# A nanobody on the helices of a monooxygenase

The nanobody covers a mostly helical surface of its target, antibiotic biosynthesis monooxygenase. Alanine, valine and isoleucine give this patch a nonpolar character, while lysine, arginine and glutamate add charged groups.

Target sequence: MQHVLIIHEVADYEAWKKVFDAASGIRREAGERSYQVLRYASDPNRIVHFSVWTSHAAAREFFESPRLVAIRQEAGVKAPDFIYLDELEHGTL

Starting nanobody: QVQLQESGGGLVQAGSSLRLACAATGSTSSIDAMGWYRQAPGKQRGMVAIIDDDGSSVYADSVKGRFTISRDNAKNTVYLQMNSLKPEDTATYYCHALVFRALRSPSAPWAYWGQGTQVTVSS

Residues are numbered sequentially along each chain, not by an antibody scheme. At the start, the binder's CDR2 loop meets target E14, A15 and K18, while CDR3 covers target V19, A22, A23 and I26 and reaches R67, A70, I71 and E74.

All structures and binding outcomes here are computed rather than measured. Each variant is made from and compared with the reference, the best design so far.

## CDR3 and the nonpolar patch

Binder D52 forms a salt bridge with target K18, F100 covers the patch around target A22, and W110 rests on target A70, I71 and E74. What do D52T, F100L and W110G do together?

Prediction: The variant is less likely to bind, by the model, and has no reliable bound arrangement. The loss cannot be assigned to any one swap.

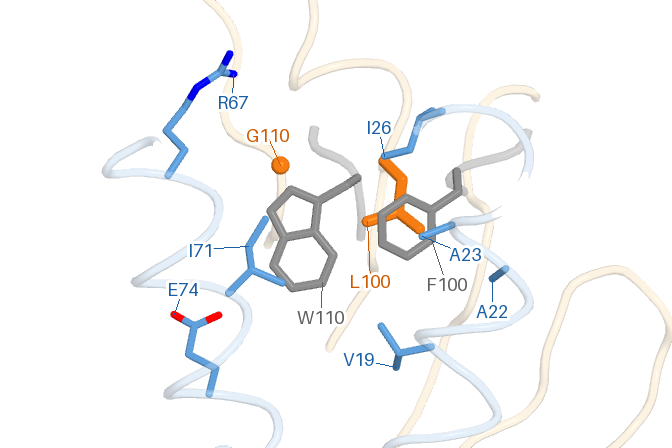
F100L and W110G near target V19, A22, I71 and E74, with old side chains gray, new ones orange and target residues blue. Only one of the repeated predictions is pictured each time, with dashes for its possible hydrogen bonds; the description keeps to bonds found in a majority of the models.

Binder L98 lies against target V19. What happens with L98S?

Prediction: Predicted binding is greatly reduced, and the binder cannot be placed with confidence. Small, polar serine is probably a poor cover for the nonpolar valine.

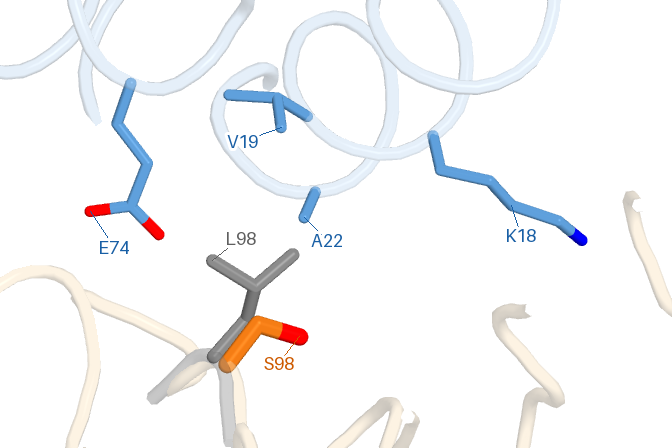
L98S overlaid on the reference pose, near target K18, V19, A22 and E74.

What if W110V replaces the binder's ring against target A70, I71 and E74?

Prediction: By the model, binding is far less likely, again without a dependable pose. In this design, the broad ring may supply support that a short, branched valine cannot. The starting design remains the reference.

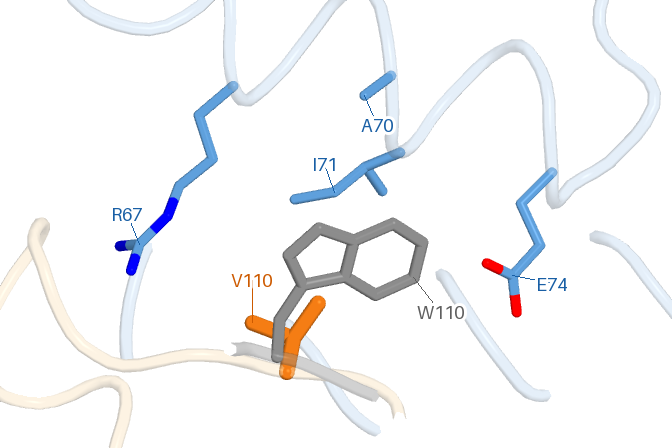
W110V overlaid on the reference pose, near target R67, A70, I71 and E74.

## Around target K18 and V19

In CDR2, binder V58 touches target E14 and K18. How does V58A fare?

Prediction: Predicted binding is improved, and this variant becomes the reference. A58 keeps the same partners. Binder I50 loses target A15, while the backbone of binder D61 gains a hydrogen bond to target D12, although their negative charges draw close. The smaller side chain may let this edge settle more comfortably.

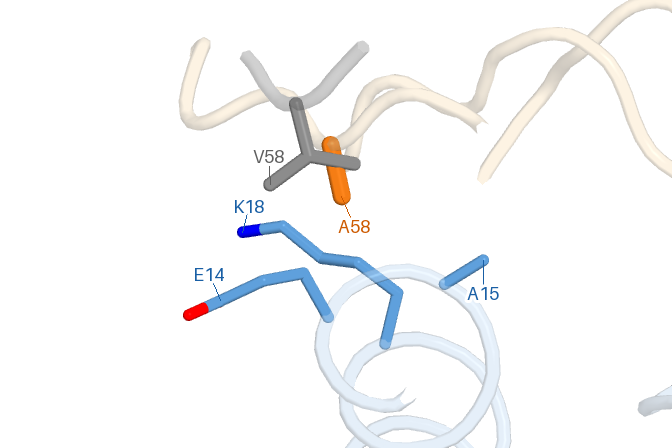
V58A beside target E14, A15 and K18.

Binder F100 spans target V19, A22, A23, I26 and I71. What does F100L do alone?

Prediction: The model finds binding less likely, so F100 stays. Leucine reaches only target A22 and A23. CDR3 makes new contacts, including a salt bridge from binder R104 to target E29, but these apparently cannot replace the ring's coverage.

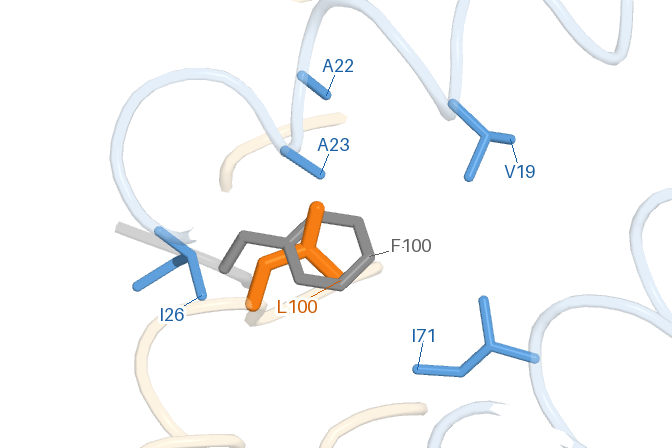
F100L among target V19, A22, A23, I26 and I71.

What follows when L98Y changes the binder's leucine on target V19?

Prediction: The variant is more likely to bind, by the model, and Y98 is carried forward. It still touches target V19. At target K18, binder D52 gains packing and S56 loses a backbone hydrogen bond. The ring may fill the space better, though the contacts give no clear explanation.

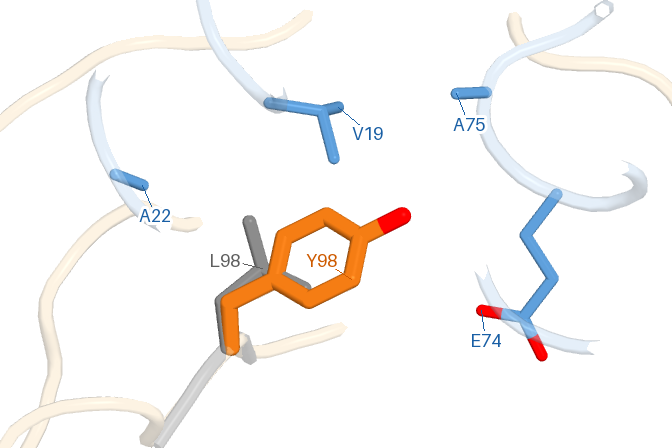
L98Y near target V19, A22, E74 and A75.

Binder A33 in CDR1 and A111 in CDR3 have no lasting contact with the target, while D52 packs against and pairs with target K18. What comes of A33I, D52T and A111T together?

Prediction: Predicted binding is improved, and all three swaps enter the reference. I33 lies against target K18, V19 and A22, T52 touches K18 without the salt bridge, and T111 hydrogen-bonds to target E74. Among other shifts, binder Y98 gains a hydrogen bond to the backbone of target A75. The additions plausibly outweigh the lost charge pair, but no single swap can take the credit.

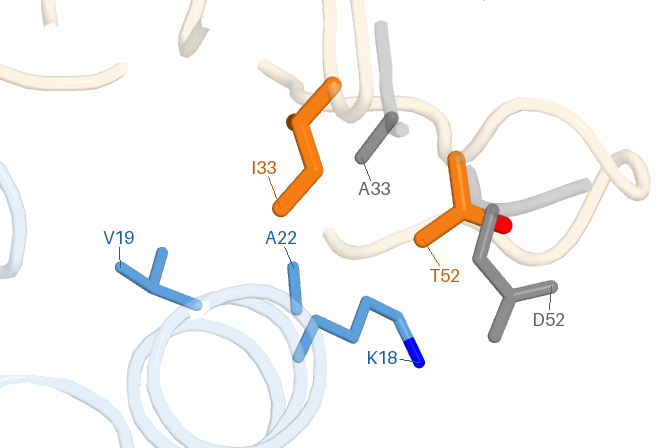
A33I and D52T beside target K18, V19 and A22.

## CDR3 between the helices

Binder Y98 now touches target V19 and hydrogen-bonds to the backbone of E74 and A75. Binder F100 spans the nonpolar patch, and W110 meets target I26, F62, R67 and I71. What is the effect of combining Y98L, F100L and W110G?

Prediction: Predicted binding is reduced, and the reference stands. L98 cannot make the hydrogen bonds, L100 misses target V19, and G110 holds no stable contact. Their separate effects cannot be read from this variant.

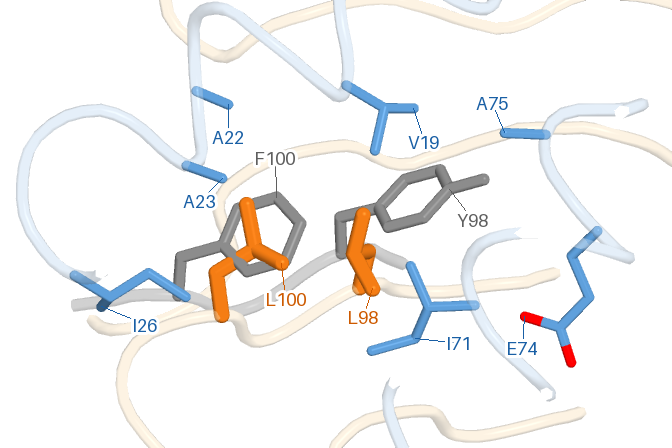
F100L and Y98L near target V19, A22, I71, E74 and A75.

With binder F100 still reaching from target V19 to I71, how does F100L alone fare in this reference?

Prediction: Binding is much less likely, by the model. Leucine again touches only target A22 and A23, and binder W110 loses target I26 and F62. The phenyl ring seems to bridge the helices in a way leucine cannot.

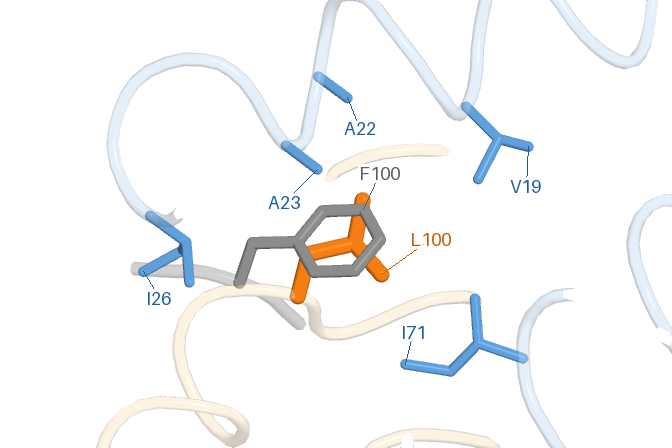
F100L beside target V19, A22, A23, I26 and I71.

What about Y98L alone, where the binder meets target V19 and the backbone of E74 and A75?

Prediction: The swap reduces predicted binding, so Y98 stays. Leucine keeps target V19 but loses the hydrogen bonds, and the one from binder T111 to target E74 goes too. Tyrosine probably suits this site because it offers both a nonpolar ring and a hydroxyl.

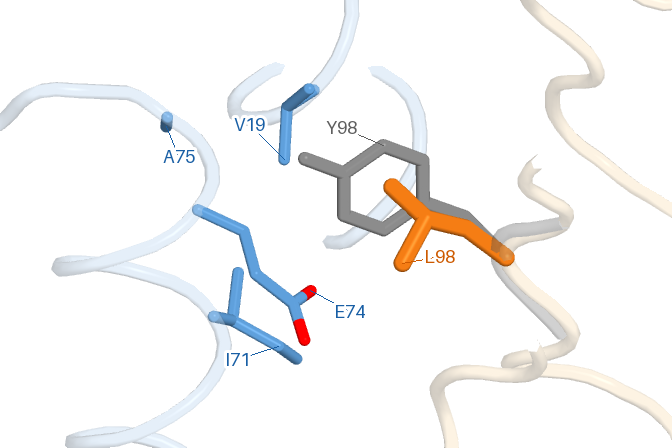
Y98L near target V19, I71, E74 and A75.

## Across the binding loops

Binder S57 in CDR2 only grazes target K18. What does S57A do?

Prediction: Predicted binding is essentially unchanged, and the reference is kept. Alanine brushes target K18 just as lightly, suggesting that the hydroxyl adds little.

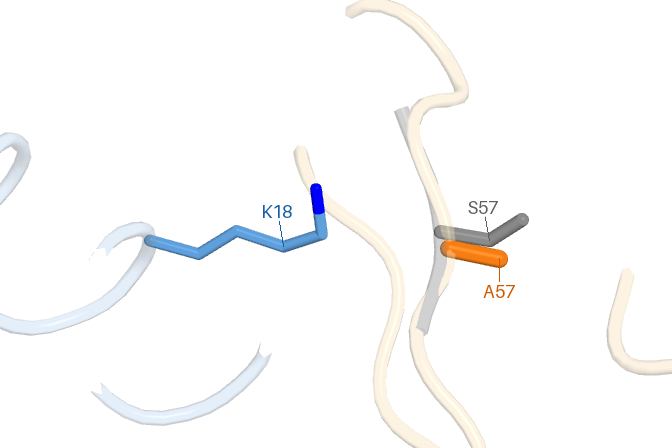
S57A beside target K18.

In CDR1, binder D32 sits against target A22. What happens with D32Y?

Prediction: The variant is far less likely to bind, by the model, and no trustworthy pose emerges. Tyrosine may be too bulky here, or aspartate may help shape the loop.

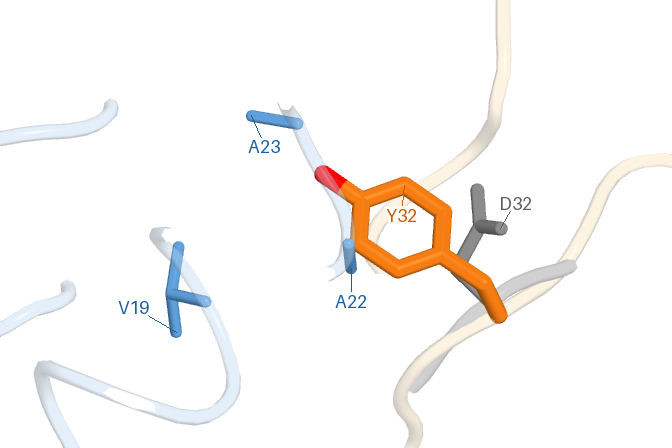
D32Y overlaid on the reference pose, near target V19, A22 and A23.

Binder W110 contacts target I26, F62, R67 and I71. How does W110L compare?

Prediction: Binding is about as likely as before, by the model, and the swap is not adopted. Leucine retains only target R67 and I71, so the ring's extra reach appears dispensable in this reference.

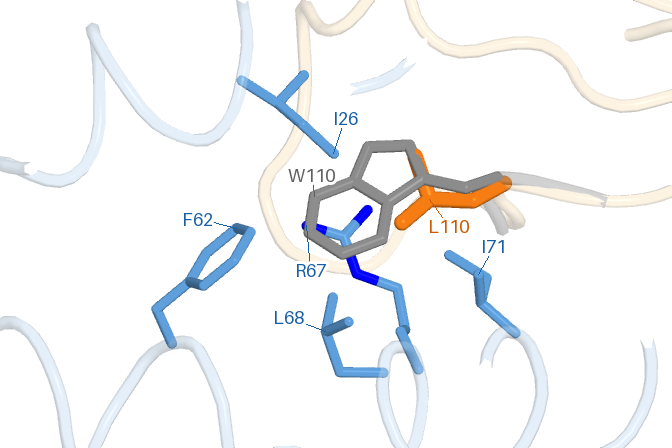
W110L among target I26, F62, R67, L68 and I71.

Binder I33 rests on target K18, V19 and A22. What follows from I33L?

Prediction: Predicted binding is reduced. Leucine has the same partners, but hydrogen bonds from binder Y98 to target A75 and from binder T111 to target E74 disappear. Moving the side chain's branch point may alter how the whole binder sits.

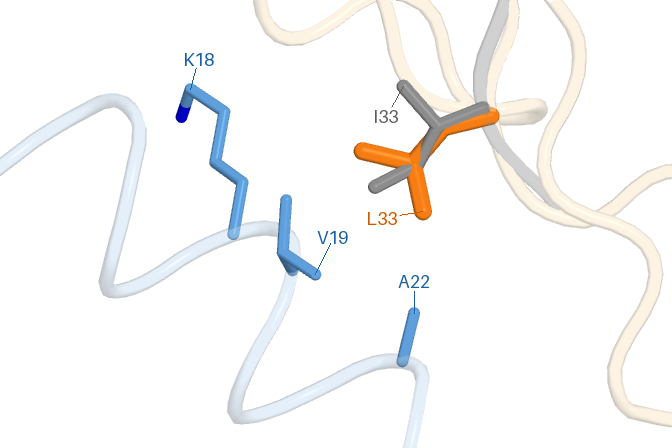
I33L beside target K18, V19 and A22.

In CDR2, binder I50 meets target A15 and K18. What is the effect of I50A?

Prediction: Predicted binding falls sharply. Alanine no longer keeps contact with the target, probably leaving a gap that isoleucine fills.

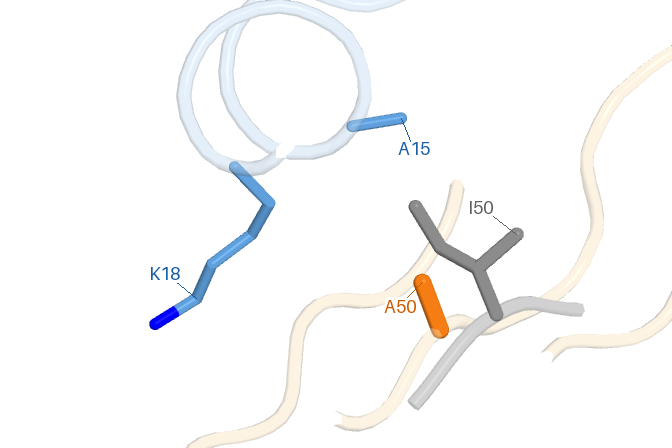
I50A near target A15 and K18.

Binder D53 has no regular target partner, A58 touches target E14, A15 and K18, and Y98 links target V19 with E74 and A75. What do D53S, A58V and Y98L do together?

Prediction: The model rates binding less likely, and the reference holds. S53 stays out of contact, V58 keeps the same partners, and L98 reaches target I71 but lacks the hydrogen bonds. Binder Y37 also loses target E74. The result fits the earlier single swaps at 58 and 98, leaving the effect of D53S unknown.

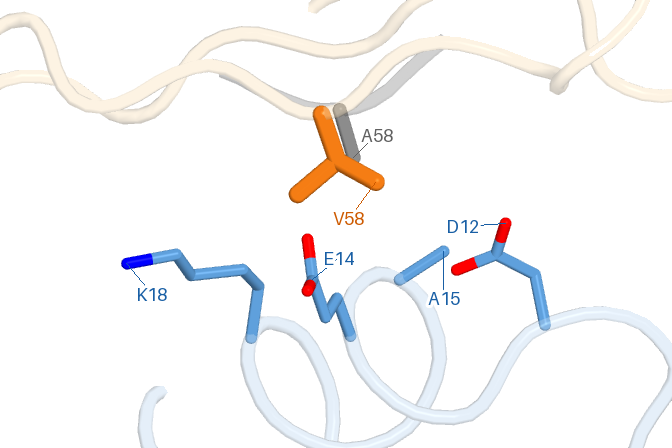
A58V near target D12, E14, A15 and K18.

What does W110G do alone, at the binder site facing target I26, F62, R67 and I71?

Prediction: Predicted binding is improved, making this the new reference. G110 only skims target I71. Binder L103 gains packing on target I26 and R67 and a backbone hydrogen bond to R67, while binder P106 loses its own. Glycine may free CDR3 to settle differently. Given the earlier result with valine, the benefit may depend on that flexibility or on the swaps adopted since.

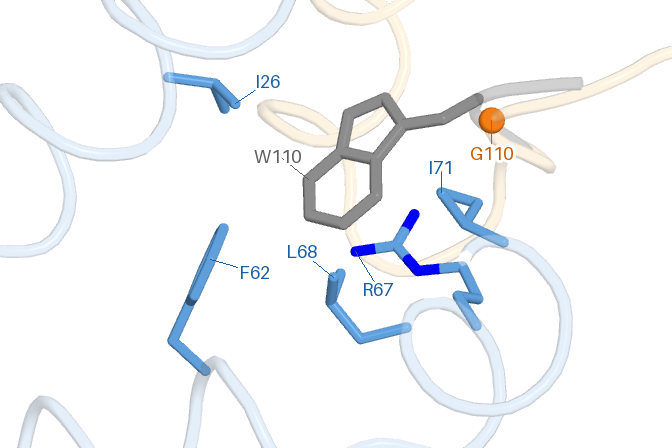
W110G among target I26, F62, R67, L68 and I71.

Binder A58 lies against target E14, A15 and K18. How does A58G fare?

Prediction: By the model, the variant is much less likely to bind, so A58 stays. Glycine hardly reaches target K18, binder I33 loses that residue, and binder Y98 loses its hydrogen bond to target E74. A methyl group seems to be the best fit of those tried, with valine too large and glycine too small or flexible.

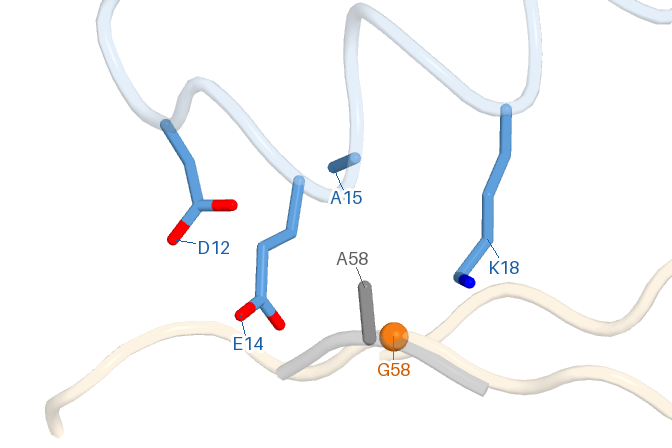
A58G near target D12, E14, A15 and K18.

## The whole interface

The best design carries A33I, D52T, V58A, L98Y, W110G and A111T. By the model, it is far more likely to bind than the starting nanobody, and its interface is predicted with confidence.

Final nanobody: QVQLQESGGGLVQAGSSLRLACAATGSTSSIDIMGWYRQAPGKQRGMVAIITDDGSSAYADSVKGRFTISRDNAKNTVYLQMNSLKPEDTATYYCHAYVFRALRSPSAPGTYWGQGTQVTVSS

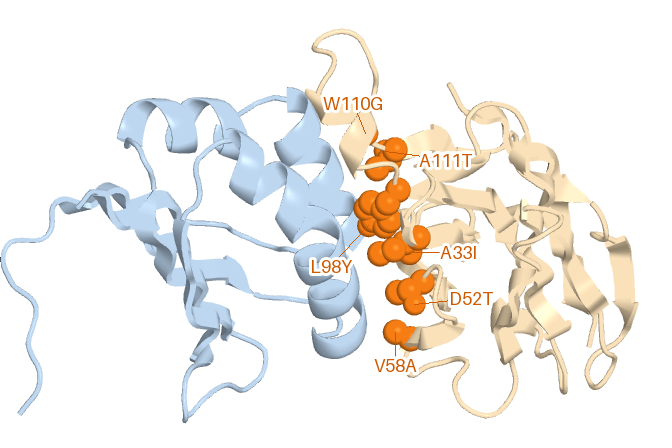
The final complex, with the target pale blue, the binder pale orange and side chains that differ from the start as orange spheres.

The predictions favor aromatic side chains over the target's nonpolar patch: binder F100 spanning target V19, A22, A23 and I71, and binder Y98 covering V19 while hydrogen-bonding to the target backbone at E74 and A75. Along the helix bearing target K18, they favor closely fitted nonpolar side chains, with isoleucine at binder 33 and 50 and alanine at 58.

Polar contacts complete the modelled interface, though their individual worth is untested. Binder Y37, H96 and T111 hydrogen-bond to target E74, the CDR3 backbone engages target R67, and binder R104 pairs with target E29. With the other swaps in place, glycine is favored at binder 110, and binder L103 covers target I26, R67 and I71.

The predictions argue against leucine at binder 33 or 100, serine or leucine at 98, alanine at 50, glycine or valine at 58, and tyrosine at 32. Valine at 110 is disfavored in the starting design, so any change there is best judged together with the rest of the interface.